# Antibody design against UPF0235 protein EYM_04550

The target is UPF0235 protein EYM_04550 from Ignicoccus.

Target sequence (residues cited without a prefix): MEELVKVCVKPNSAKSEVVGWEGDCLVVRVDAPPERGKANKELIKLLKKYFKAKDIEIVKGATSKVKLIRVVK

Starting antibody Fv (heavy chain H: and light chain L:, each numbered sequentially): VH: QVQLQQSGAEVKKPGESLKISCEASGYDVTDFYIGWVRQMPGKGLEWMGIIYLENSDTRYSPPFQGQVTITADRSITTAYLEWSSLKASDTAMYYCARQDRRSFSRDYNPWGQGTLVTVSS VL: DIQMTQSPDSLAVSLGERATINCESSQTLLDSEFDIYFLAWYQQKPGQPPKLLISWADRRRSGVPDRFSGSGSGTSFTLTISSLQAEDVAVYYCQQTVSLPRTFGQGTRLEIK

In silico complex, binder last:
């Protein structure tokens, strides 16, 4: 199953966790600085576990706190 | 498991009322909308309207506004399409389809199997 | 309301050949926040409900064969079947998902030549 999900990232958090849905956005805390690459790698790992996904891809918003994510299960 | 199960085919006469159903088993009512689509014999797909089962918020395509009623019973995760007085021109296949509220695509997946409504004198 | 017009209304293509179906919208289907297009493609085989093939103009859904691809931008979109199979005989519909009311193209009937 493949789906596109809007994700809203909160960087510099005490721990990495999926907070939950607020409207159409999945809110996620990331224990990493907002600098590109680091937060995105942590986000991909977290979402892969959360969705039990075969693949997670940032489709749009790689440099933005609001991202469009492709989830392949 | 996500499924849409529609009520069975109907044969009616003009002027009769009708209410057909779409049961969305395996879904949380807060997570989706149900859309209704008409397909007249040999014709294309026509979007009729959409309902959020959780609160019955409903939107219609203009040609169908006031011509049909879309309702829901959230306690059994079911949407309905209702006519107060059928016409022969209402003869068609009627599909329900799910729009996932959490998906940013806003398209329909899955679709129900369809309910054939035949209205003849 | 956004009008959706498909072309051709029907086409016949030989097995293994490329089939191309066009869809034109009366207004842009762009989401400016993410630079993506709210355009879906459906396949409807005889006696069956429609099946979602492609979302976002170009994203193939799970279980859809690799020979199906979508492309386009603005108001002009294309569904391509790179090597037609017998099982691909169907009517194909585009749908805009930008705004309510949702609207479908009139459909394109695809047959084996």
């Amino acid at each position: 199953m493949e789906e596109l999900v809007k994700v809203c990232v909160k960087p510099n958090s005490a721990k990495s966790e999926v907070v939950g849905w607020e409207g159409d956005c999945l809110v996620v805390r990331v224990d990493a600085p907002p600098e590109r690459g680091k937060a995105n790698k942590e986000l991909i790992k977290l979402l892969k576990k959360y969705f039990k996904a075969k693949d997670i891809e940032i489709v749009k918003g790689a440099t933005s706190k609001v991202k469009l994510i492709r989830v392949v299960k | 498991q996500v499924q849409l199960q529609q009520s069975g085919a109907e044969v009616k006469k003009p002027g009769e009322s009708l209410k057909i159903s779409c049961e969305a088993s395996g879904y949380d009512v807060t997570d989706f909308y149900i859309g209704w689509v008409r397909q007249m014999p040999g014709k294309g797909l026509e979007w009729m309207g959409i309902i959020y089962l959780e609160n019955s918020d409903t939107r219609y395509s203009p040609p169908f506004q006031g011509q049909v009623t879309i309702t829901a019973d959230r306690s059994i995760t079911t949407a309905y399409l209702e006519w107060s007085s059928l016409k022969a021109s209402d003869t068609a296949m009627y599909y329900c389809a799910r729009q996932d509220r959490r998906s940013f695509s806003r398209d329909y997946n899955p679709w129900g199997q369809g309910t054939l409504v035949t209205v003849s004198s | 309301d956004i009008q959706m017009t498909q072309s051709p209304d029907s086409l016949a293509v030989s097995l293994g050949e490329r089939a191309t179906i066009n869809c034109e919208s009366s207004q842009t289907l762009l989401d400016s926040e993410f630079d993506i297009y709210f355009l879906a493609w459906y396949q409807q085989k005889p006696g069956q409900p429609p099946k979602l093939l492609i979302s976002w103009a170009d994203r193939r859904r799970s279980g859809v064969p690799d020979r199906f691809s979508g492309s386009g931008s603005g108001t002009s979109f294309t569904l391509t079947i790179s090597s037609l199979q017998a099982e691909d005989v169907a009517v194909y519909y585009c749908q805009q998902t930008v705004s309510l009311p949702r609207t479908f193209g009139q459909g394109t009937r695809l047959e084996i030549k």

All structures and binding effects here come from computer predictions, and none should be taken as an experimental result.

## The heavy-chain CDR3 and the light-chain loops

What does swapping D to G at position H:100, in CDR-H3, do? The starting design has no reliable modelled pose, so the aspartate has no known contacts. Predicted affinity is far higher, and this design becomes the running best. H:G100 just grazes E3. Removing a negative charge near that glutamate may relieve repulsion, and glycine may also let the loop bend more freely.

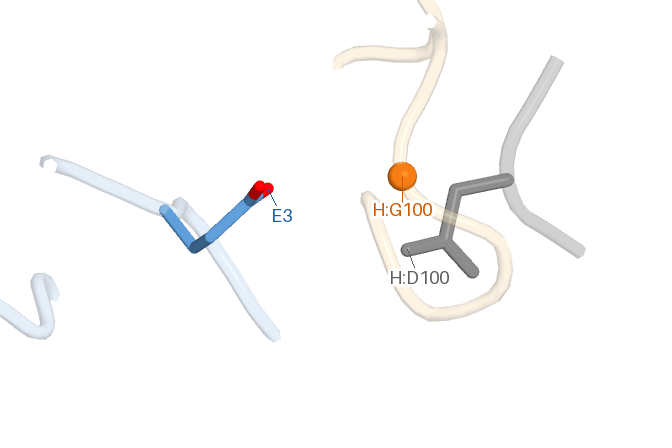
D to G at position H:100 beside E3, with the old side chain gray, the new one orange and target residues blue. Dashes in these pictures mark polar contacts in a single prediction; the text goes by what most predictions agree on, which may be fewer bonds.

How does the design respond to R to Q at position H:98 with F to V at position H:104? H:R98 forms a salt bridge with E3, while H:F104 makes a backbone-to-backbone hydrogen bond with L4 and rests against V5, K6 and L68. The pair ranks far worse and is dropped. No dependable pose remains. Losing the charge pair, the ring's broad surface, or both could be responsible.

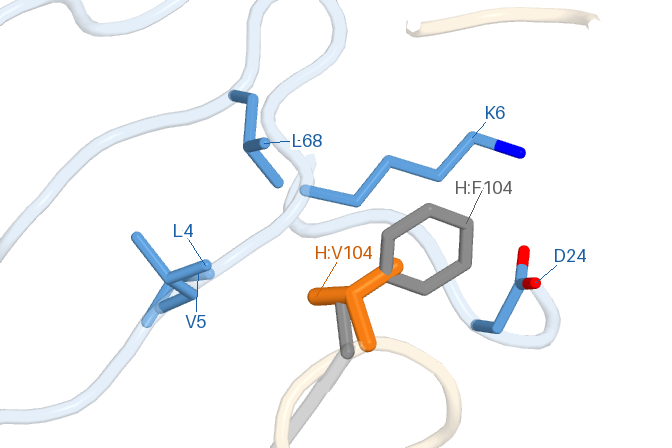
F to V at position H:104, with L4, V5, K6, D24 and L68.

What about R to T at position H:102, F to G at position L:34 and D to K at position L:35? H:R102 lies against W21. In CDR-L1, L:F34 covers K6, V66, K67 and L68, and L:D35 brushes K60. Predicted binding is far weaker, so the running best stands. Again the model cannot place the antibody with confidence. Smaller side chains probably give up packing, and the new lysine may repel K60, but these effects cannot be separated.

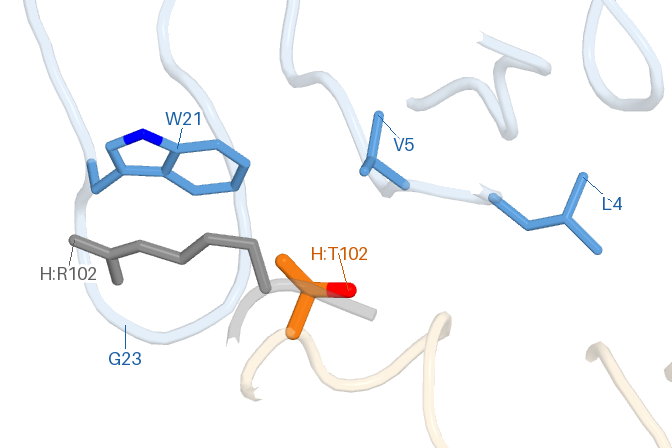
R to T at position H:102, overlaid on the earlier design's pose, with L4, V5, W21 and G23.

What follows from R to Y at position H:102, S to D at position H:103 and R to L at position L:59? H:R102 contacts W21, and H:S103 skims E3 and L4. L:R59, in CDR-L2, pairs with E57 and touches V59, but sits near the similarly charged R70. This design comes out ahead in the prediction and is the new running best. H:Y102 stays on W21, H:D103 grazes L4, and L:L59 nestles against L4 and V59. Hydrophobic contact and less repulsion may outweigh the lost salt bridge, though no single swap can be credited.

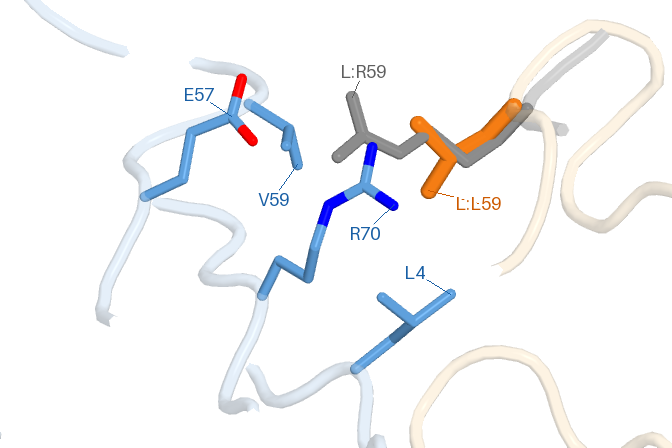
R to L at position L:59, with L4, E57, V59 and R70.

Does R to K at position H:101 matter? The arginine only brushes G23. Predicted affinity is about the same, and arginine stays. The lysine finds no lasting contact, suggesting that it preserves the charge at a position with little direct role.

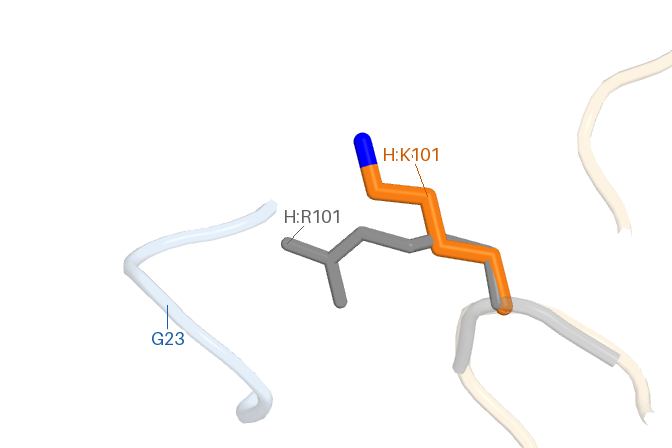
R to K at position H:101, near G23.

And F to Y at position H:104? The phenylalanine bonds to the L4 backbone and lies against V5, K6, D24 and L68. The design ranks about level and is not adopted. Tyrosine keeps the backbone bond and the contacts with K6 and L68, which may be enough to offset losing V5 and D24.

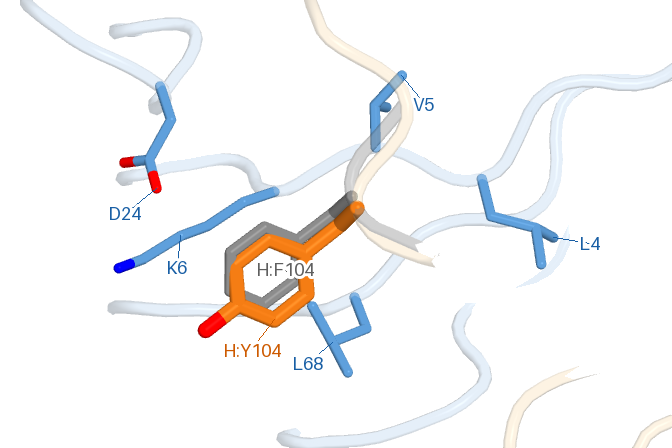
F to Y at position H:104, with L4, V5, K6, D24 and L68.

## Around the target's first strand

What happens with F to M at position L:34 and S to R at position L:62? L:F34 sits on K6, V66, K67 and L68, while L:S62 hydrogen-bonds to E2 through both backbone and side chain. The design is predicted to bind better and takes over as the running best. L:M34 covers the same patch, L:R62 keeps the backbone bond and lies along E2 and V72, and L:D35 gains a backbone hydrogen bond to K60. Flexible methionine may fit the patch more closely, but its effect is not isolated.

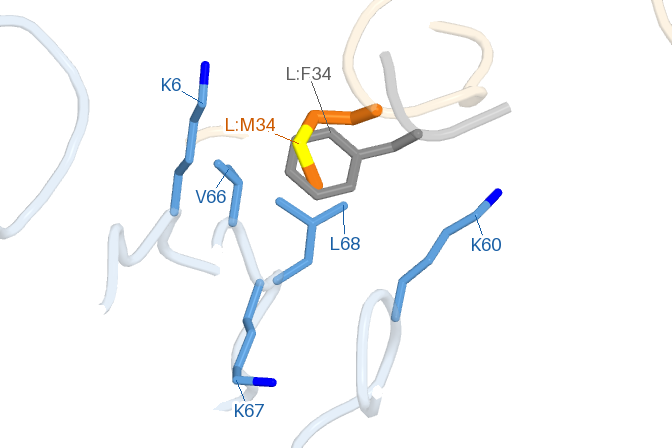
F to M at position L:34, with K6, K60, V66, K67 and L68.

How do G to A at position H:100, S to A at position H:105 and S to T at framework position L:55 fare? The glycine grazes E3, and both serines graze L4. Predicted affinity is lower, and none is kept. L:T55 and H:D103 now press on L4, with H:D103 also bonding to its backbone, while H:A105 still only brushes it. However, H:A100 has no lasting contact and H:F104 leaves V5. The added methyl groups may nudge CDR-H3 out of its preferred shape.

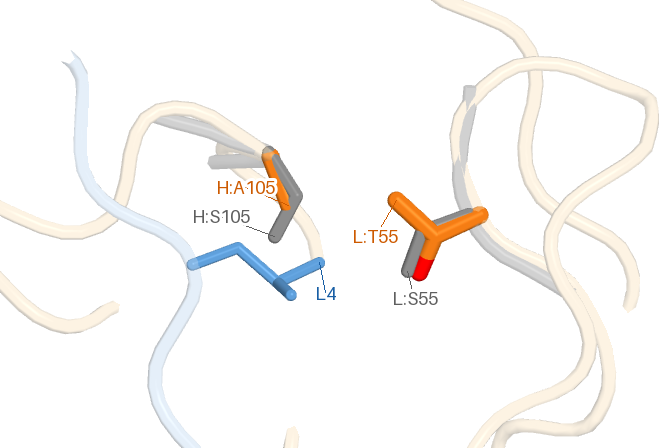
S to T at position L:55 and S to A at position H:105, beside L4.

What does F to Y at position H:104 do in the current running best? The phenylalanine still bonds to L4 and meets V5, K6, D24 and L68. Predicted binding is essentially unchanged, so phenylalanine remains. Tyrosine reproduces all these contacts, suggesting that the shared ring matters and the hydroxyl adds little.

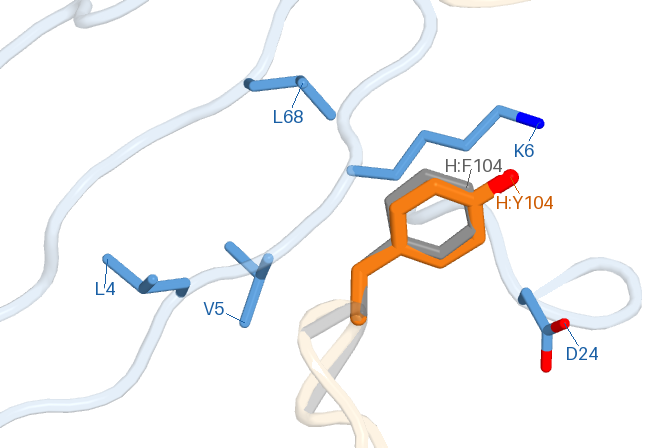
F to Y at position H:104, among L4, V5, K6, D24 and L68.

What comes of Y to R at position H:27, M to F at position L:34 and D to S at position L:35? H:Y27, in CDR-H1, rests on M1. L:M34 covers K6 and V66 through L68, and the L:D35 backbone bonds to K60. The design comes out behind in the prediction and is set aside. H:R27 loses M1, L:F34 covers the same patch as methionine, and L:S35 merely brushes K60. Lost packing on M1 is one plausible cause among these changes.

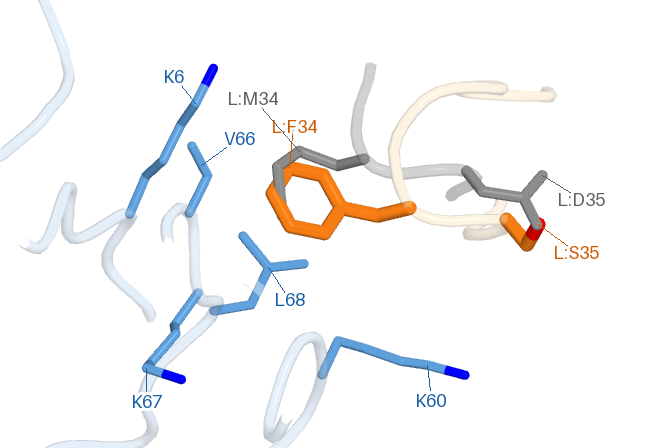
M to F at position L:34 and D to S at position L:35, with K6, K60, V66, K67 and L68.

What is the effect of R to V at position L:62? The arginine lies against E2 and V72 and bonds to E2 through its backbone. The design ranks about the same, leaving the running best in place. Valine gives up V72 but retains both kinds of contact with E2, so arginine's length and charge appear dispensable.

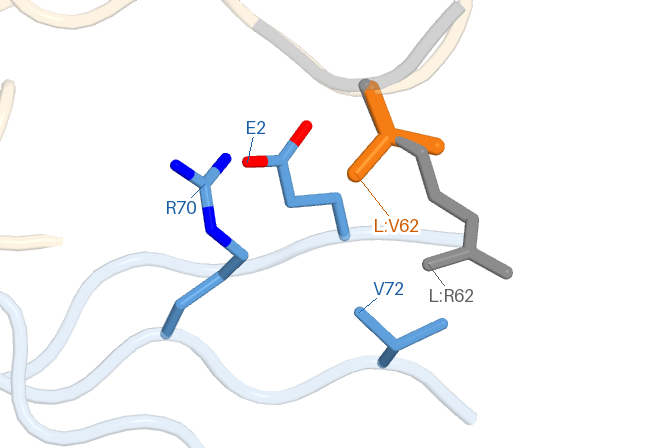
R to V at position L:62, with E2, R70 and V72.

## The surface around L4, K6 and L68

How about D to M at position H:103 with F to R at position H:104? H:D103 skims L4, while H:F104 bonds to the L4 backbone and covers V5, K6, D24 and L68. This design is predicted to bind far worse and is discarded. H:M103 only grazes E3 and L4. H:R104 keeps the backbone bond and gains a salt bridge with D24, but loses V5 and L68 and brings positive charge near K6. The L:D35 bond to K60 also disappears. A charge pair seems a poor trade for the ring's packing, although methionine may contribute.

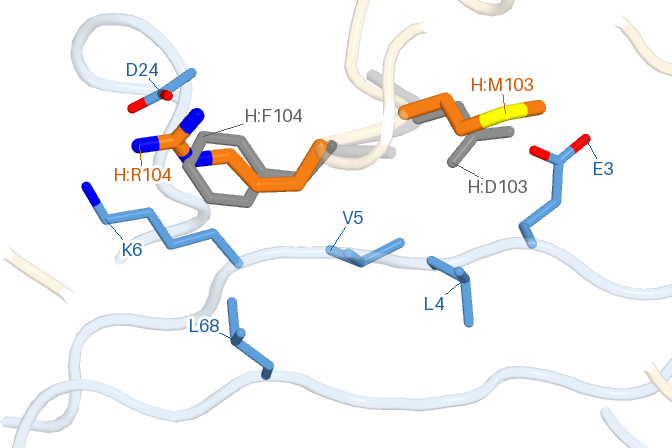
F to R at position H:104 and D to M at position H:103, with E3, L4, V5, K6, D24 and L68.

What results from S to Y at position H:105 and W to L at position L:56? The serine brushes L4, and the CDR-L2 tryptophan lies across L4 and L68. Predicted affinity is far lower, so neither swap carries forward. H:Y105 hydrogen-bonds to E2 and contacts E2, E3 and L4, but L:L56 scarcely reaches L4. H:F104 loses V5 and D24, L:I36 loses L68, and H:D103 moves against the similarly charged E3. Adding bulk in one place and removing it in another probably unsettles the hydrophobic center.

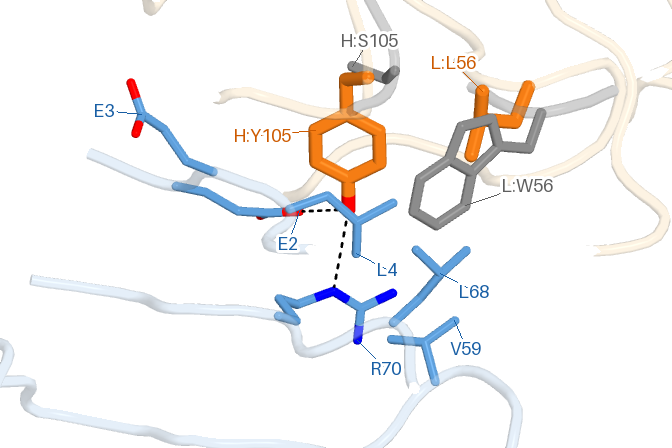
S to Y at position H:105 and W to L at position L:56, with E2, E3, L4, V59, L68 and R70.

What does D to S at position L:35 do alone? The aspartate's backbone hydrogen-bonds to K60. Predicted binding holds about steady, and aspartate is retained. Serine makes the same bond, which needs no side-chain charge. The earlier loss involving this swap therefore probably arose from the swaps at H:27 or L:34, or from the combination.

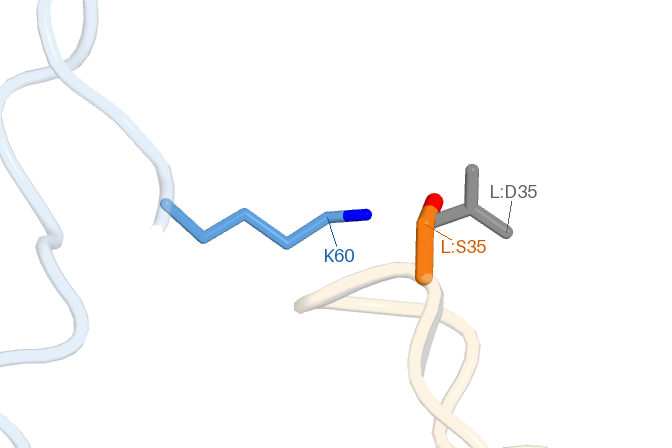
D to S at position L:35, beside K60.

How does G to N at position H:100 work with M to Y at position L:34? The glycine just reaches E3, and the methionine spans K6, V66, K67 and L68. The design ranks far worse and is not kept. H:N100 hydrogen-bonds to E3 and L:Y34 to K6, but the salt bridges from H:R98 to E3 and from L:E33 to K6 vanish. Position L:34 also loses K67 and L68, and H:F104 loses V5. The new hydrogen bonds may displace more valuable interactions.

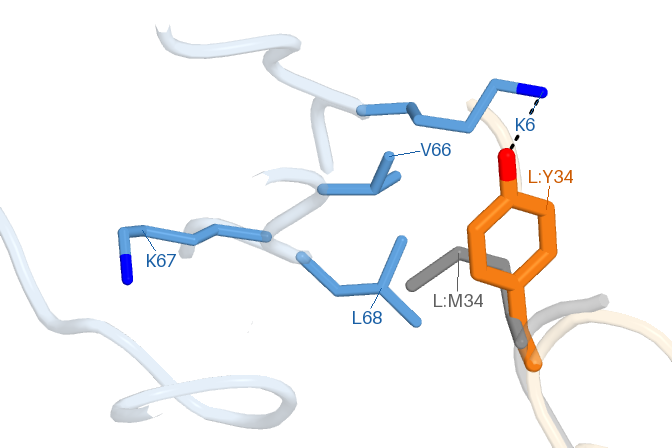
M to Y at position L:34, with K6, V66, K67 and L68.

What happens with S to R at position H:105 and D to V at position L:35? H:S105 lightly touches L4, and the L:D35 backbone bonds to K60. Predicted binding is far weaker, and the running best is unchanged. H:R105 forms a salt bridge with E3 and leans on L4, but H:F104 loses V5 and its backbone bond to L4. H:D103 approaches the similarly charged D24, and L:V35 has no lasting contact. The long arginine may push CDR-H3 off the strand, though valine could share the blame.

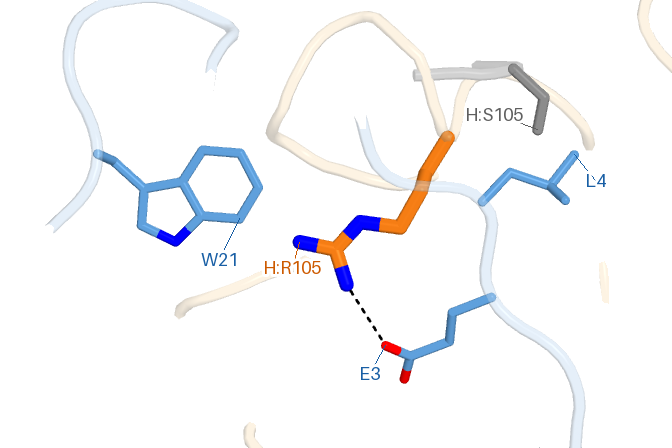
S to R at position H:105, with the old binder overlaid on the new pose, near E3, L4 and W21.

And Y to F at position H:102 with S to R at position L:55? The tyrosine rests on W21, and the serine grazes L4. The design is predicted to bind worse, so both swaps are dropped. H:F102 stays on W21, while L:R55 contacts L4 and gains a salt bridge and hydrogen bond with E2. Meanwhile, L:R61 loses its bond to the E2 backbone, H:F104 leaves V5, L:M34 leaves K67, and H:D103 nears E3. The arginine may compete for an already occupied site, but the missing hydroxyl could also matter.

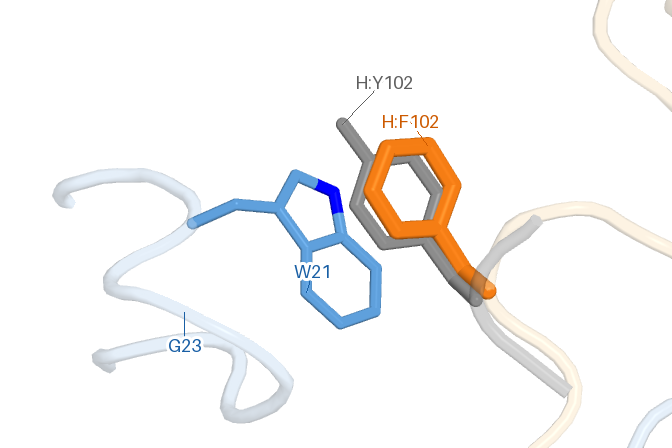
Y to F at position H:102, with W21 and G23.

## The whole interface

The overall best design carries H:G100, H:Y102, H:D103, L:M34, L:L59 and L:R62. It ranks far better than the start and has a confidently predicted interface.

Final sequence: VH: QVQLQQSGAEVKKPGESLKISCEASGYDVTDFYIGWVRQMPGKGLEWMGIIYLENSDTRYSPPFQGQVTITADRSITTAYLEWSSLKASDTAMYYCARQGRYDFSRDYNPWGQGTLVTVSS VL: DIQMTQSPDSLAVSLGERATINCESSQTLLDSEMDIYFLAWYQQKPGQPPKLLISWADLRRRGVPDRFSGSGSGTSFTLTISSLQAEDVAVYYCQQTVSLPRTFGQGTRLEIK

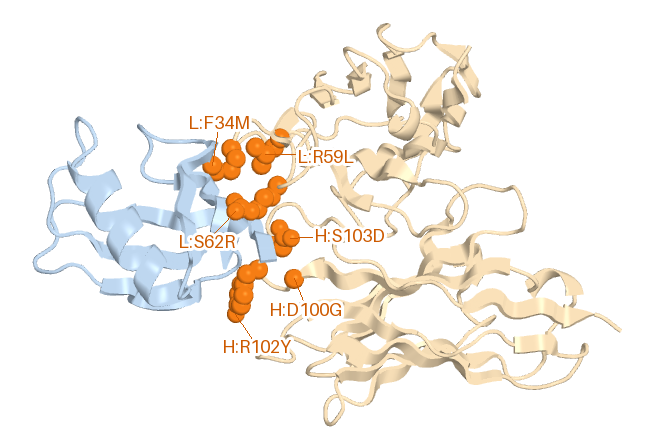
The final complex, with the target pale blue, the binder pale orange and side chains that differ from the start as orange spheres.

The predictions favor hydrophobic cover over L4, L68 and their neighbors. That means an aromatic ring at H:104, either F or Y, supported by L:W56, L:M34, L:I36 and L:L59. At the edges, H:Y102 lies on W21, and H:V2 and H:Y27 lie on M1.

Around this center, the favored design pairs H:R98 with E3, L:E33 with K6 and L:R61 with E2. Backbone hydrogen bonds link H:104 to L4, L:35 to K60, L:60 to R70 and L:62 to E2. There is room for variation: serine serves at L:35, valine at L:62 and lysine at H:101.

The predictions also favor glycine at H:100, and especially disfavor aspartate there. Small serines at H:105 and L:55 look safest, although their replacements were only tried alongside other swaps. Avoid shrinking the central aromatic side chains, crowding like charges together, or adding a salt bridge or hydrogen bond at the expense of existing packing and backbone bonds.